# Fitting an antibody Fv to a YdhG-like domain

Charged and oily groups make different demands on a binder: burying a charge costs water contacts that a partner must replace, while a hydrophobic surface needs a close fit. The site studied here, on a YdhG-like domain-containing protein from Campylobacterota, presents both, with lysine-bearing loops beside aromatic and aliphatic side chains. All structures and outcomes below are computed predictions, untested by experiment.

Target sequence: MQFDKDMNSNQAELFLEVRDFIILQIEKQGLHVKEKFSENITSYFSEEYQSGFCYLITKDDYVHIGWFRGAKFYDKIDLLFGKGKTIRGQKVTILDEIQKEAISFYIKQTEILLIENDKIQKTKQLLKGK

Starting antibody Fv: VH: EVKLEESGGGLVQPGGSMKLSCAASGFTVGDHFTDWVRQSPEKGLEWVAEIQPKSNNSAIHYAESVKGRFTVSRDDSKSSVYLQMNSLRAEDTGIYYCSGDPYEYWGQGTLVTVSA VL: QVVLTQSPGIMSASPGEKVTITCSASSSVILVYWFQQKPGTSPKLWIYSMPGFTSGVPARFRGSGSGTSYSLTISRMEAEDAATYYCQQDDEESTTFGGGTKLEIK

In silico complex, binder last:
């Protein structure tokens, strides 16, 4: 599992700091966080929306946060990178106040998108009779 | 209600040009991702090009197979996105869809046939 | 560039039967979407395999997998599920589609 590689990496302590902060911020939104382990990432999602916020992976000298819906964020802090259709990356070399503010903001942006999508999908189901 | 409608497809000879349109209603095209995706029996679905929201500086990207031949543009006042296709080849034949945000909304598709 | 290989290319299933469609990536990917397309219609975004989104889709559908191996499962086949299913990967760098799996009702 990727989590075992992260815990054996030079960035293990930073990885745990970032992980714990993300879990805390999601739970502050009133949501129950589920941690999912896979061979290539560790991801964090809401039980309420059955939907993910982000994934974590260690790199040689930083922690990479992949925001699943990052392409749709209003990125006022300007820390996101990437060219993918939905996912944007965030590079964390130290969990300072700027990084904490960014993570908190991106978690709120994710929640807004999850709420909007949930409303849209429930409306579509009612109109279709399913 | 969000609606996307493609138009401009038809028959064209190899080396020819064609311009496709994607008319949007129910949302502002400049605030959303718009993608061109094509479909053929041989290759299935194939991403062609994108234009990103104004918040992402309206960035434009192309599949390698169409770079230098295809151009995406957007006209916010007409609520439309366009795909200018030049130097068309037989392998460009297919149904062309526009898709918004980027996979939430799809038009009906317009058929492009490149044949001698 | 990541290549997605779907298997099988075509299959049939009887009503009530469990169906599994696979999507293999040439290298590890972060997220796989599944699209459903019925003849004469456009594709529809159907399921996210990771983190397992099921927006407006019958509960009998489930996406799963990680790394290079992903699957779409229908716990009990229904006639309305007959369609072509495409997987699609997305990450910070690229996006690609699989070749499709045509699912027919017996």
């Amino acid at each position: 599992m990727q989590f075992d590689k992260d815990m054996n990496s030079n960035q293990a302590e930073l990885f745990l700091e970032v992980r714990d902060f993300i879990i805390l911020q999601i739970e502050k939104q009133g949501l129950h966080v589920k941690e999912k382990f896979s061979e290539n990432i560790t991801s964090y999602f809401s039980e309420e929306y059955q939907s993910g916020f982000c994934y974590l992976i260690t790199k040689d000298d930083y922690v990479h946060i992949g925001w699943f819906r990052g392409a749709k964020f209003y990125d006022k802090i300007d820390l996101l990178f990437g060219k993918g259709k939905t996912i944007r990356g965030q590079k964390v070399t130290i969990l300072d106040e700027i990084q904490k503010e960014a993570i908190s903001f991106y978690i709120k942006q994710t929640e807004i998108l999850l709420i909007e999508n949930d409303k849209i999908q429930k409306t579509k189901q009612l109109l279709k009779g399913k | 209600e969000v609606k996307l409608e493609e138009s401009g497809g038809g028959l064209v000879q190899p080396g020819g040009s064609m311009k496709l349109s994607c008319a949007a209603s129910g949302f502002t095209v400049g605030d959303h991702f718009t993608d061109w995706v094509r479909q053929s029996p041989e290759k299935g679905l194939e991403w062609v090009a994108e234009i990103q929201p104004k918040s992402n500086n309206s960035a434009i990207h192309y599949a390698e197979s169409v770079k230098g031949r295809f151009t995406v543009s957007r006209d916010d006042s007409k609520s439309s996105v366009y795909l200018q296709m030049n130097s068309l080849r037989a392998e460009d034949t297919g149904i062309y869809y526009c898709s918004g945000d980027p996979y939430e909304y799809w038009g009906q598709g317009t058929l492009v046939t490149v044949s001698a | 560039q990541v290549v997605l290989t779907q298997s099988p290319g075509i299959m049939s299933a009887s009503p009530g039967e469990k169906v599994t469609i696979t999507c293999s990536a040439s290298s590890s990917v972060i997220l796989v979407y599944w699209f459903q397309q019925k003849p004469g219609t456009s594709p529809k975004l159907w399921i996210y395999s990771m983190p397992g989104f099921t927006s407006g889709v019958p509960a009998r559908f489930r996406g799963s997998g990680s790394g290079t191996s992903y699957s779409l499962t229908i716990s009990r086949m229904e006639a309305e599920d007959a369609a072509t299913y495409y997987c699609q990967q997305d990450d910070e760098e690229s996006t690609t589609f699989g070749g499709g799996t045509k699912l027919e009702i017996k």

Residues are numbered sequentially along each chain, not by an antibody numbering scheme. Each mutant is compared with the parent sequence, the best design up to that point.

## 1. Light-chain positions 30, 55, 90 and 92

The light-chain Ile30Leu, Ser55His, Asp90Tyr and Glu92Leu form of the binder is predicted to grip the target far less tightly. In the parent, Ile30 rests on target Ile41, Tyr55 and Ile87, and Ser55 on target Gln121. Asp90 and Glu92 hydrogen-bond to the target loop spanning Lys83 to Thr86, so losing their carboxylates may be costly. The mutant has no reliable pose, however, and no single swap can be blamed. The parent stays.

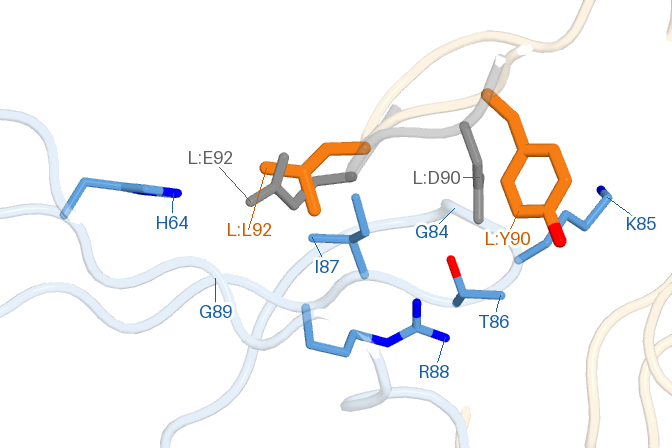
Light-chain Glu92Leu and Asp90Tyr near target His64 and Gly84 to Gly89, with old side chains gray, new ones orange and target residues blue. In every panel, a dashed line is a polar contact in that particular model; the text goes by what most predictions agree on, which may be fewer bonds.

## 2. Heavy-chain position 33 and light-chain position 53

Once heavy-chain Phe33Ser and light-chain Phe53Tyr are in the sequence, affinity is expected to be about the same. Serine gives up the ring's contact with target Ala71, while tyrosine, in CDR-L2, settles against target Gln50 and Ser51. The effects may cancel, or both may be small. Neither swap is kept.

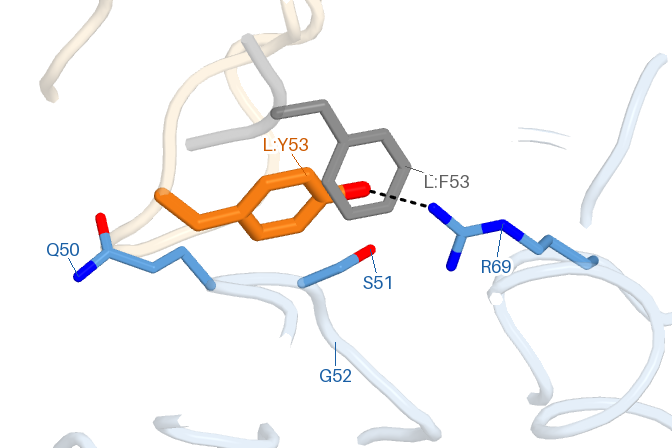
Light-chain Phe53Tyr near target Gln50, Ser51 and Arg69, with the old binder laid onto the new pose.

## 3. Light-chain positions 31 and 95

Put simply, light-chain Leu31Met and Thr95Val leave the binder sticking about as before in the model. Flexible methionine lies against target Ile87, which leucine only grazes, but valine has less contact with target Lys85 than threonine does. The parent stays.

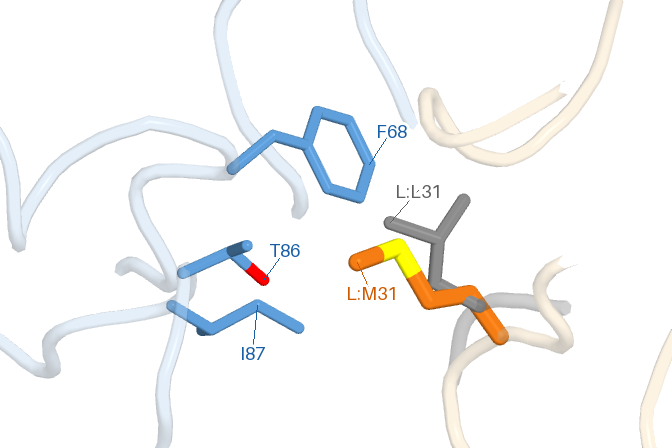
Light-chain Leu31Met beside target Phe68, Thr86 and Ile87.

## 4. Heavy-chain positions 102 and 103, light-chain positions 30 and 53

The form with heavy-chain Pro102Gln and Tyr103Glu and light-chain Ile30Asn and Phe53Leu is predicted to grip far less tightly. The parent's Pro102 and Tyr103, in CDR-H3, lie against target Lys85, and its Ile30 covers a hydrophobic patch; Phe53 only brushes target Gln50. Polar replacements plausibly suit the packed positions poorly, but no dependable pose is available to confirm this. The mutant is discarded.

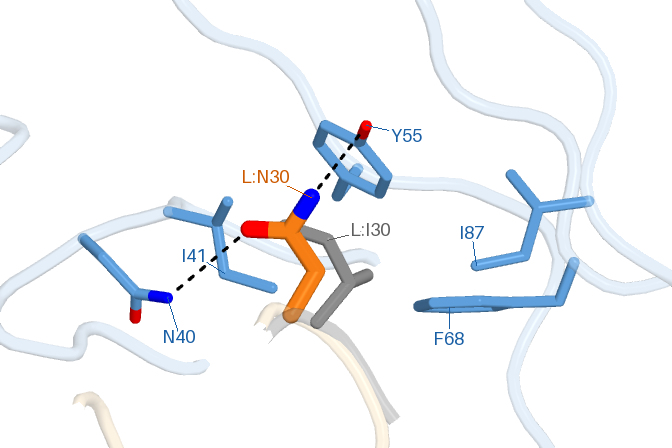
Light-chain Ile30Asn among target Asn40, Ile41, Tyr55, Phe68 and Ile87.

## 5. Light-chain position 92

Once light-chain Glu92Thr is in place, computed affinity is essentially unchanged. Glutamate hydrogen-bonds to target Tyr55 and His64 and pairs its backbone with target Lys83 and Gly84, whereas threonine only skims that loop. The contacts do not explain why so much can go, but a well-connected residue need not be essential. The parent stays.

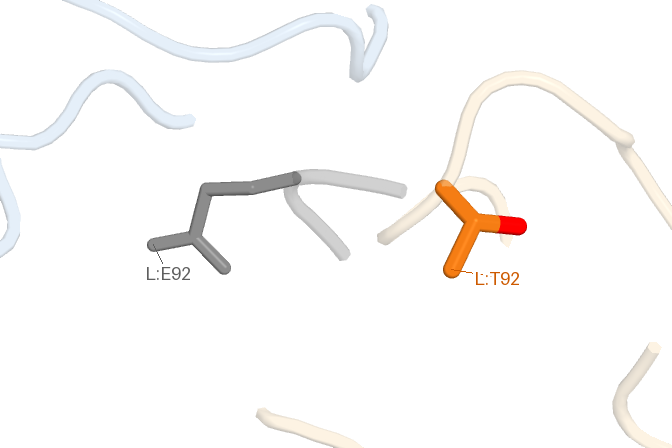
Light-chain Glu92Thr, with the old binder laid onto the new pose and no target residue close enough to be drawn.

## 6. Heavy-chain position 102

Put simply, heavy-chain Pro102Glu makes the binder stick more tightly in the model. Proline rests on target Lys85 and Thr86. Glutamate keeps the Lys85 contact and adds a salt bridge to target Lys72, so charge pairing is a likely source of the gain. The pose also shifts, bringing heavy-chain Asn56 against target Lys83. This mutant becomes the parent sequence.

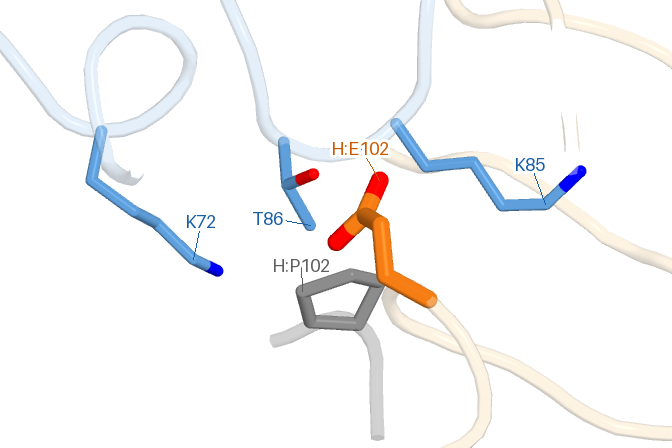
Heavy-chain Pro102Glu with target Lys72, Lys85 and Thr86.

## 7. Heavy-chain position 35 and light-chain position 31

The heavy-chain Asp35Ala, light-chain Leu31Gly form is predicted to grip about as tightly. Alanine cannot keep the salt bridge to target Lys85, and glycine loses a faint contact with target Ile87. In the shifted pose, heavy-chain Glu50 switches its salt bridge from target Lys85 to Lys83, which may compensate. Neither swap is kept.

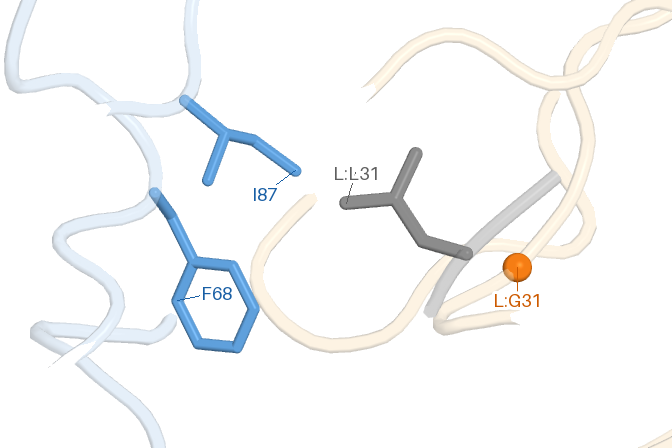
Light-chain Leu31Gly near target Phe68 and Ile87.

## 8. Heavy-chain position 33 and light-chain position 92

Once heavy-chain Phe33Gln and light-chain Glu92Tyr are present, predicted affinity is much lower. Phe33 lies on target Gly84 and Lys85 in the current parent, and glutamine scarcely meets them. Tyrosine trades Glu92's hydrogen bond to the target Lys83 backbone for packing on target His64 and Ile87. The pose moves, and heavy-chain Asn56 also lets go of Lys83. Either swap could be responsible, and the parent stays.

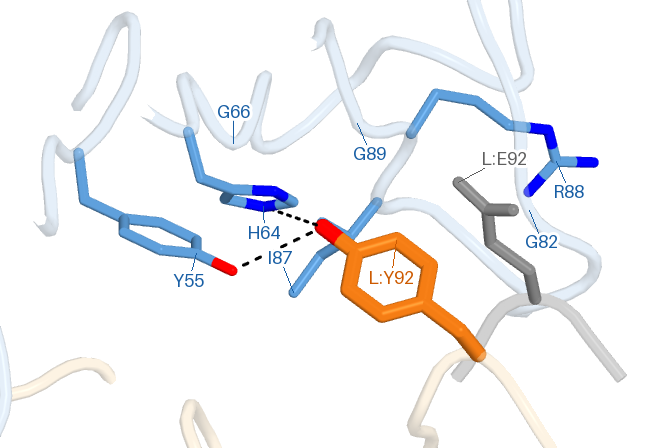
Light-chain Glu92Tyr near target His64, Gly82 and Ile87, with the old binder laid onto the new pose.

## 9. Heavy-chain positions 33 and 101, light-chain positions 28 and 55

Put simply, heavy-chain Phe33Arg and Asp101Tyr with light-chain Ser28Thr and Ser55Ala make the modelled binder stick far less tightly. Arginine hydrogen-bonds to the target Lys83 backbone, but tyrosine forfeits the salt bridge to target Lys72. Thr28 touches target Asn40 without serine's hydrogen bond, and Ala55 meets target Ile120. As the pose shifts, heavy-chain Asp35 and Glu50 lose their pairing with target Lys85. Adding positive charge and removing negative charge probably suits these lysines badly. The mutant is discarded.

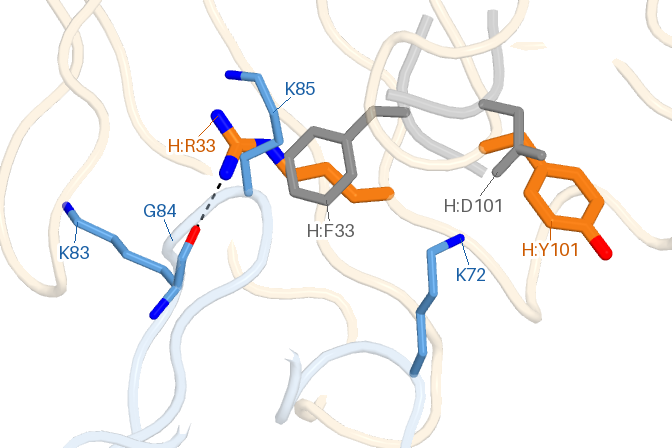
Heavy-chain Phe33Arg and Asp101Tyr with target Lys72, Lys83, Gly84 and Lys85.

## 10. Heavy-chain positions 33 and 35

The heavy-chain Phe33Tyr, Asp35Glu form is predicted to grip far less tightly. Both swaps are conservative, and glutamate keeps the salt bridge to target Lys85. Yet the ring moves from target Gly84 and Lys85 to Ala71, and heavy-chain Asn56 loses target Lys83. The larger side chains may disturb the fit around this loop. The parent stays.

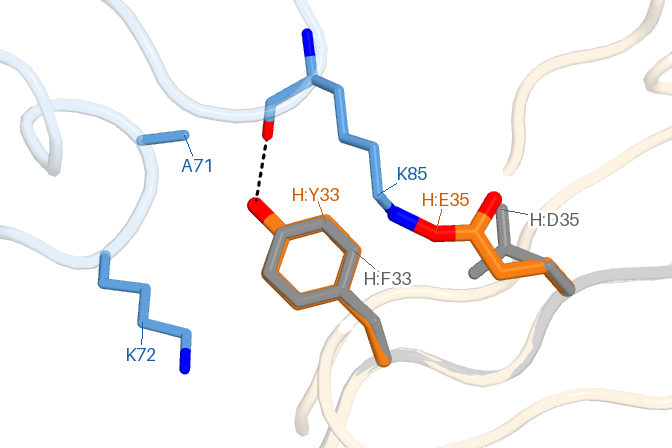
Heavy-chain Phe33Tyr and Asp35Glu near target Ala71, Lys72 and Lys85, with the old binder laid onto the new pose.

## 11. Heavy-chain position 56

Once heavy-chain Asn56Gly is in the sequence, affinity is expected to be much lower. This CDR-H2 asparagine lies against target Lys83 and hydrogen-bonds to its backbone; glycine does neither and may also loosen the CDR. The lone swap shows that the position matters in this parent, although mutant 7 tolerates losing the same contacts when heavy-chain Glu50 engages Lys83 instead. Asparagine stays.

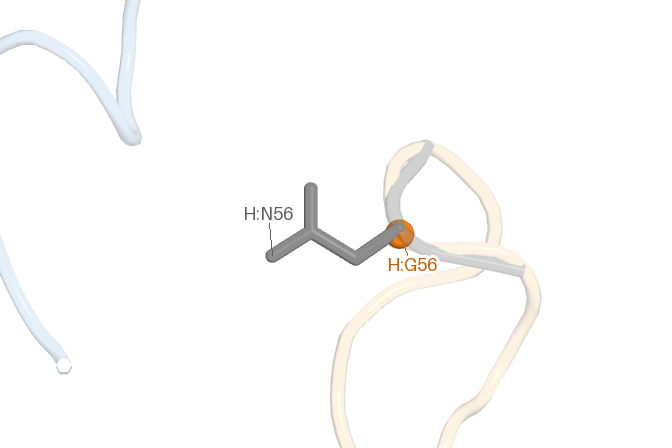
Heavy-chain Asn56Gly, with the old binder laid onto the new pose and no target residue near enough to be drawn.

## 12. Light-chain positions 29 and 52

Put simply, light-chain Val29Ile and Gly52Leu make the binder stick more tightly in the model. Isoleucine keeps valine's backbone hydrogen bond to target Asn40. Where glycine hardly reaches the target, leucine rests on target Phe68 and Gly52, and its backbone hydrogen-bonds to target Ser51 and Arg69. Neighbouring light-chain Met50, Pro51 and Thr54 gain contacts too. A better-seated CDR-L2 is the likely explanation, though neither swap is tested alone. Both enter the parent sequence.

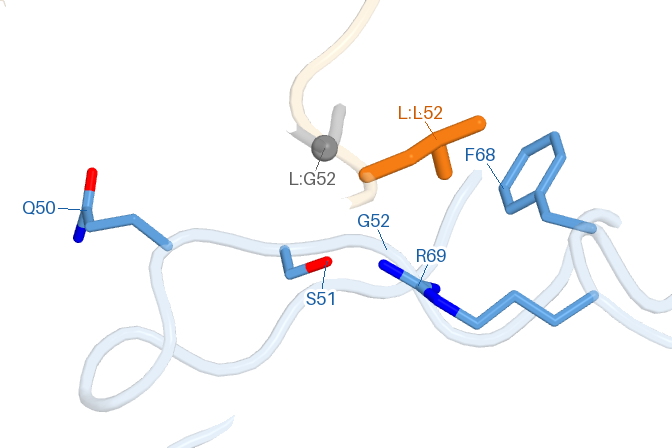
Light-chain Gly52Leu with target Gln50, Ser51, Gly52, Phe68 and Arg69.

## 13. Heavy-chain position 104, light-chain positions 33, 90 and 95

The form with heavy-chain Glu104Lys and light-chain Tyr33Leu, Asp90Thr and Thr95Tyr is predicted to grip more tightly. Lys104 remains peripheral, and Leu33 gives up a hydrogen bond to target Thr86. Thr90 loses aspartate's salt bridge to target Lys85 but pairs with it backbone to backbone. Tyr95 reaches much further than threonine, covering target Gly84 and Lys85 and hydrogen-bonding to the target Lys83 backbone, which heavy-chain Asn56 releases. Heavy-chain Glu102 gains a salt bridge to target Arg69. The credit cannot be divided, and all four swaps are carried forward.

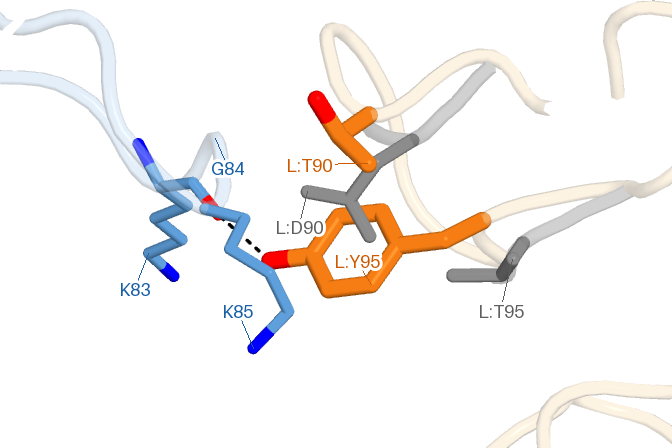
Light-chain Asp90Thr and Thr95Tyr against target Lys83, Gly84 and Lys85.

## 14. Light-chain position 90

Once light-chain Thr90Ser is in place, predicted affinity is about the same. Serine keeps both the backbone hydrogen bond and the packing with target Lys85, suggesting that threonine's methyl group adds little. The parent stays.

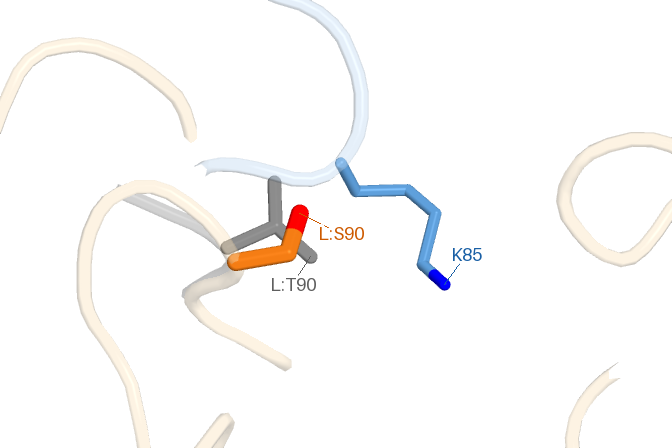
Light-chain Thr90Ser beside target Lys85.

## 15. Light-chain positions 29 and 91

Put simply, light-chain Ile29His and Asp91Glu leave the binder sticking much as before in the model. Histidine retains the hydrogen bond to target Asn40, which uses the binder's backbone, although light-chain Ser28 loses its own. Either acid at 91 only skims target Gly84. Neither swap is kept.

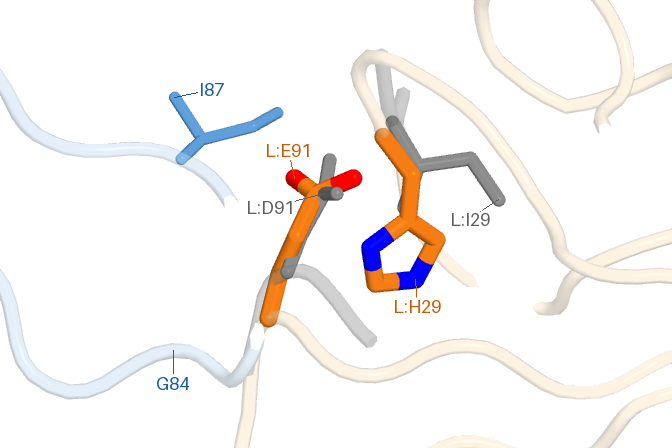
Light-chain Ile29His and Asp91Glu, with target Gly84 and Ile87.

## The resulting design

Mutant 13 is the best overall, with a confidently modelled interface and predicted binding far stronger than at the start. It carries heavy-chain Pro102Glu and Glu104Lys, and light-chain Val29Ile, Tyr33Leu, Gly52Leu, Asp90Thr and Thr95Tyr.

Final sequence: VH: EVKLEESGGGLVQPGGSMKLSCAASGFTVGDHFTDWVRQSPEKGLEWVAEIQPKSNNSAIHYAESVKGRFTVSRDDSKSSVYLQMNSLRAEDTGIYYCSGDEYKYWGQGTLVTVSA VL: QVVLTQSPGIMSASPGEKVTITCSASSSIILVLWFQQKPGTSPKLWIYSMPLFTSGVPARFRGSGSGTSYSLTISRMEAEDAATYYCQQTDEESYTFGGGTKLEIK

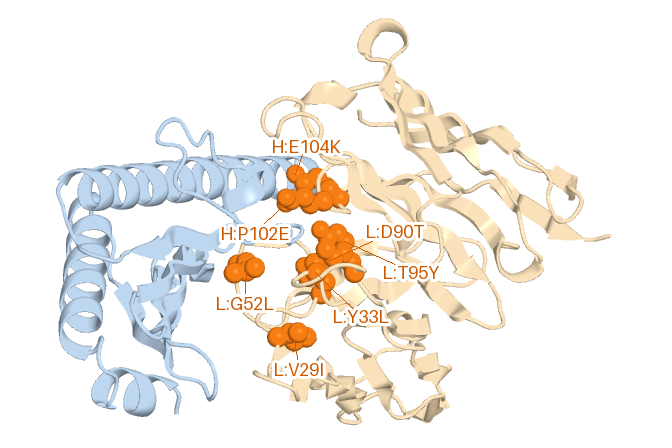
The whole final complex, with the target pale blue, the binder pale orange and side chains that differ from the start as orange spheres.

## What this target wants

The predictions favor acids facing the target's basic residues: heavy-chain Asp101 at Lys72, Glu102 at Arg69 and Lys72, and Asp35 and Glu50 at Lys85. Glu102 has the clearest support, while Asp35 can be spared when the pose adjusts.

They also favor close packing and backbone hydrogen bonds along the target's Lys83 to Lys85 loop, supplied by light-chain Tyr95 and a small threonine or serine at light-chain 90, with heavy-chain Tyr103 alongside. Asparagine is preferred to glycine at heavy-chain 56, although its final partner is the target Ala71 backbone. Hydrophobic side chains appear to suit the remaining surface: light-chain Ile30 on target Ile41, Tyr55 and Ile87, Met50 and Leu52 on target Phe68, and Phe53 on target Leu113 and Leu114. Light-chain positions 29, 31 and 91 look permissive.

The predictions discourage trading acidic for basic character near the lysines and enlarging heavy-chain 33 and 35 together. Replacing light-chain Ile30 or putting tyrosine at light-chain 90 or 92 also looks risky, although those swaps are seen only in combination with others.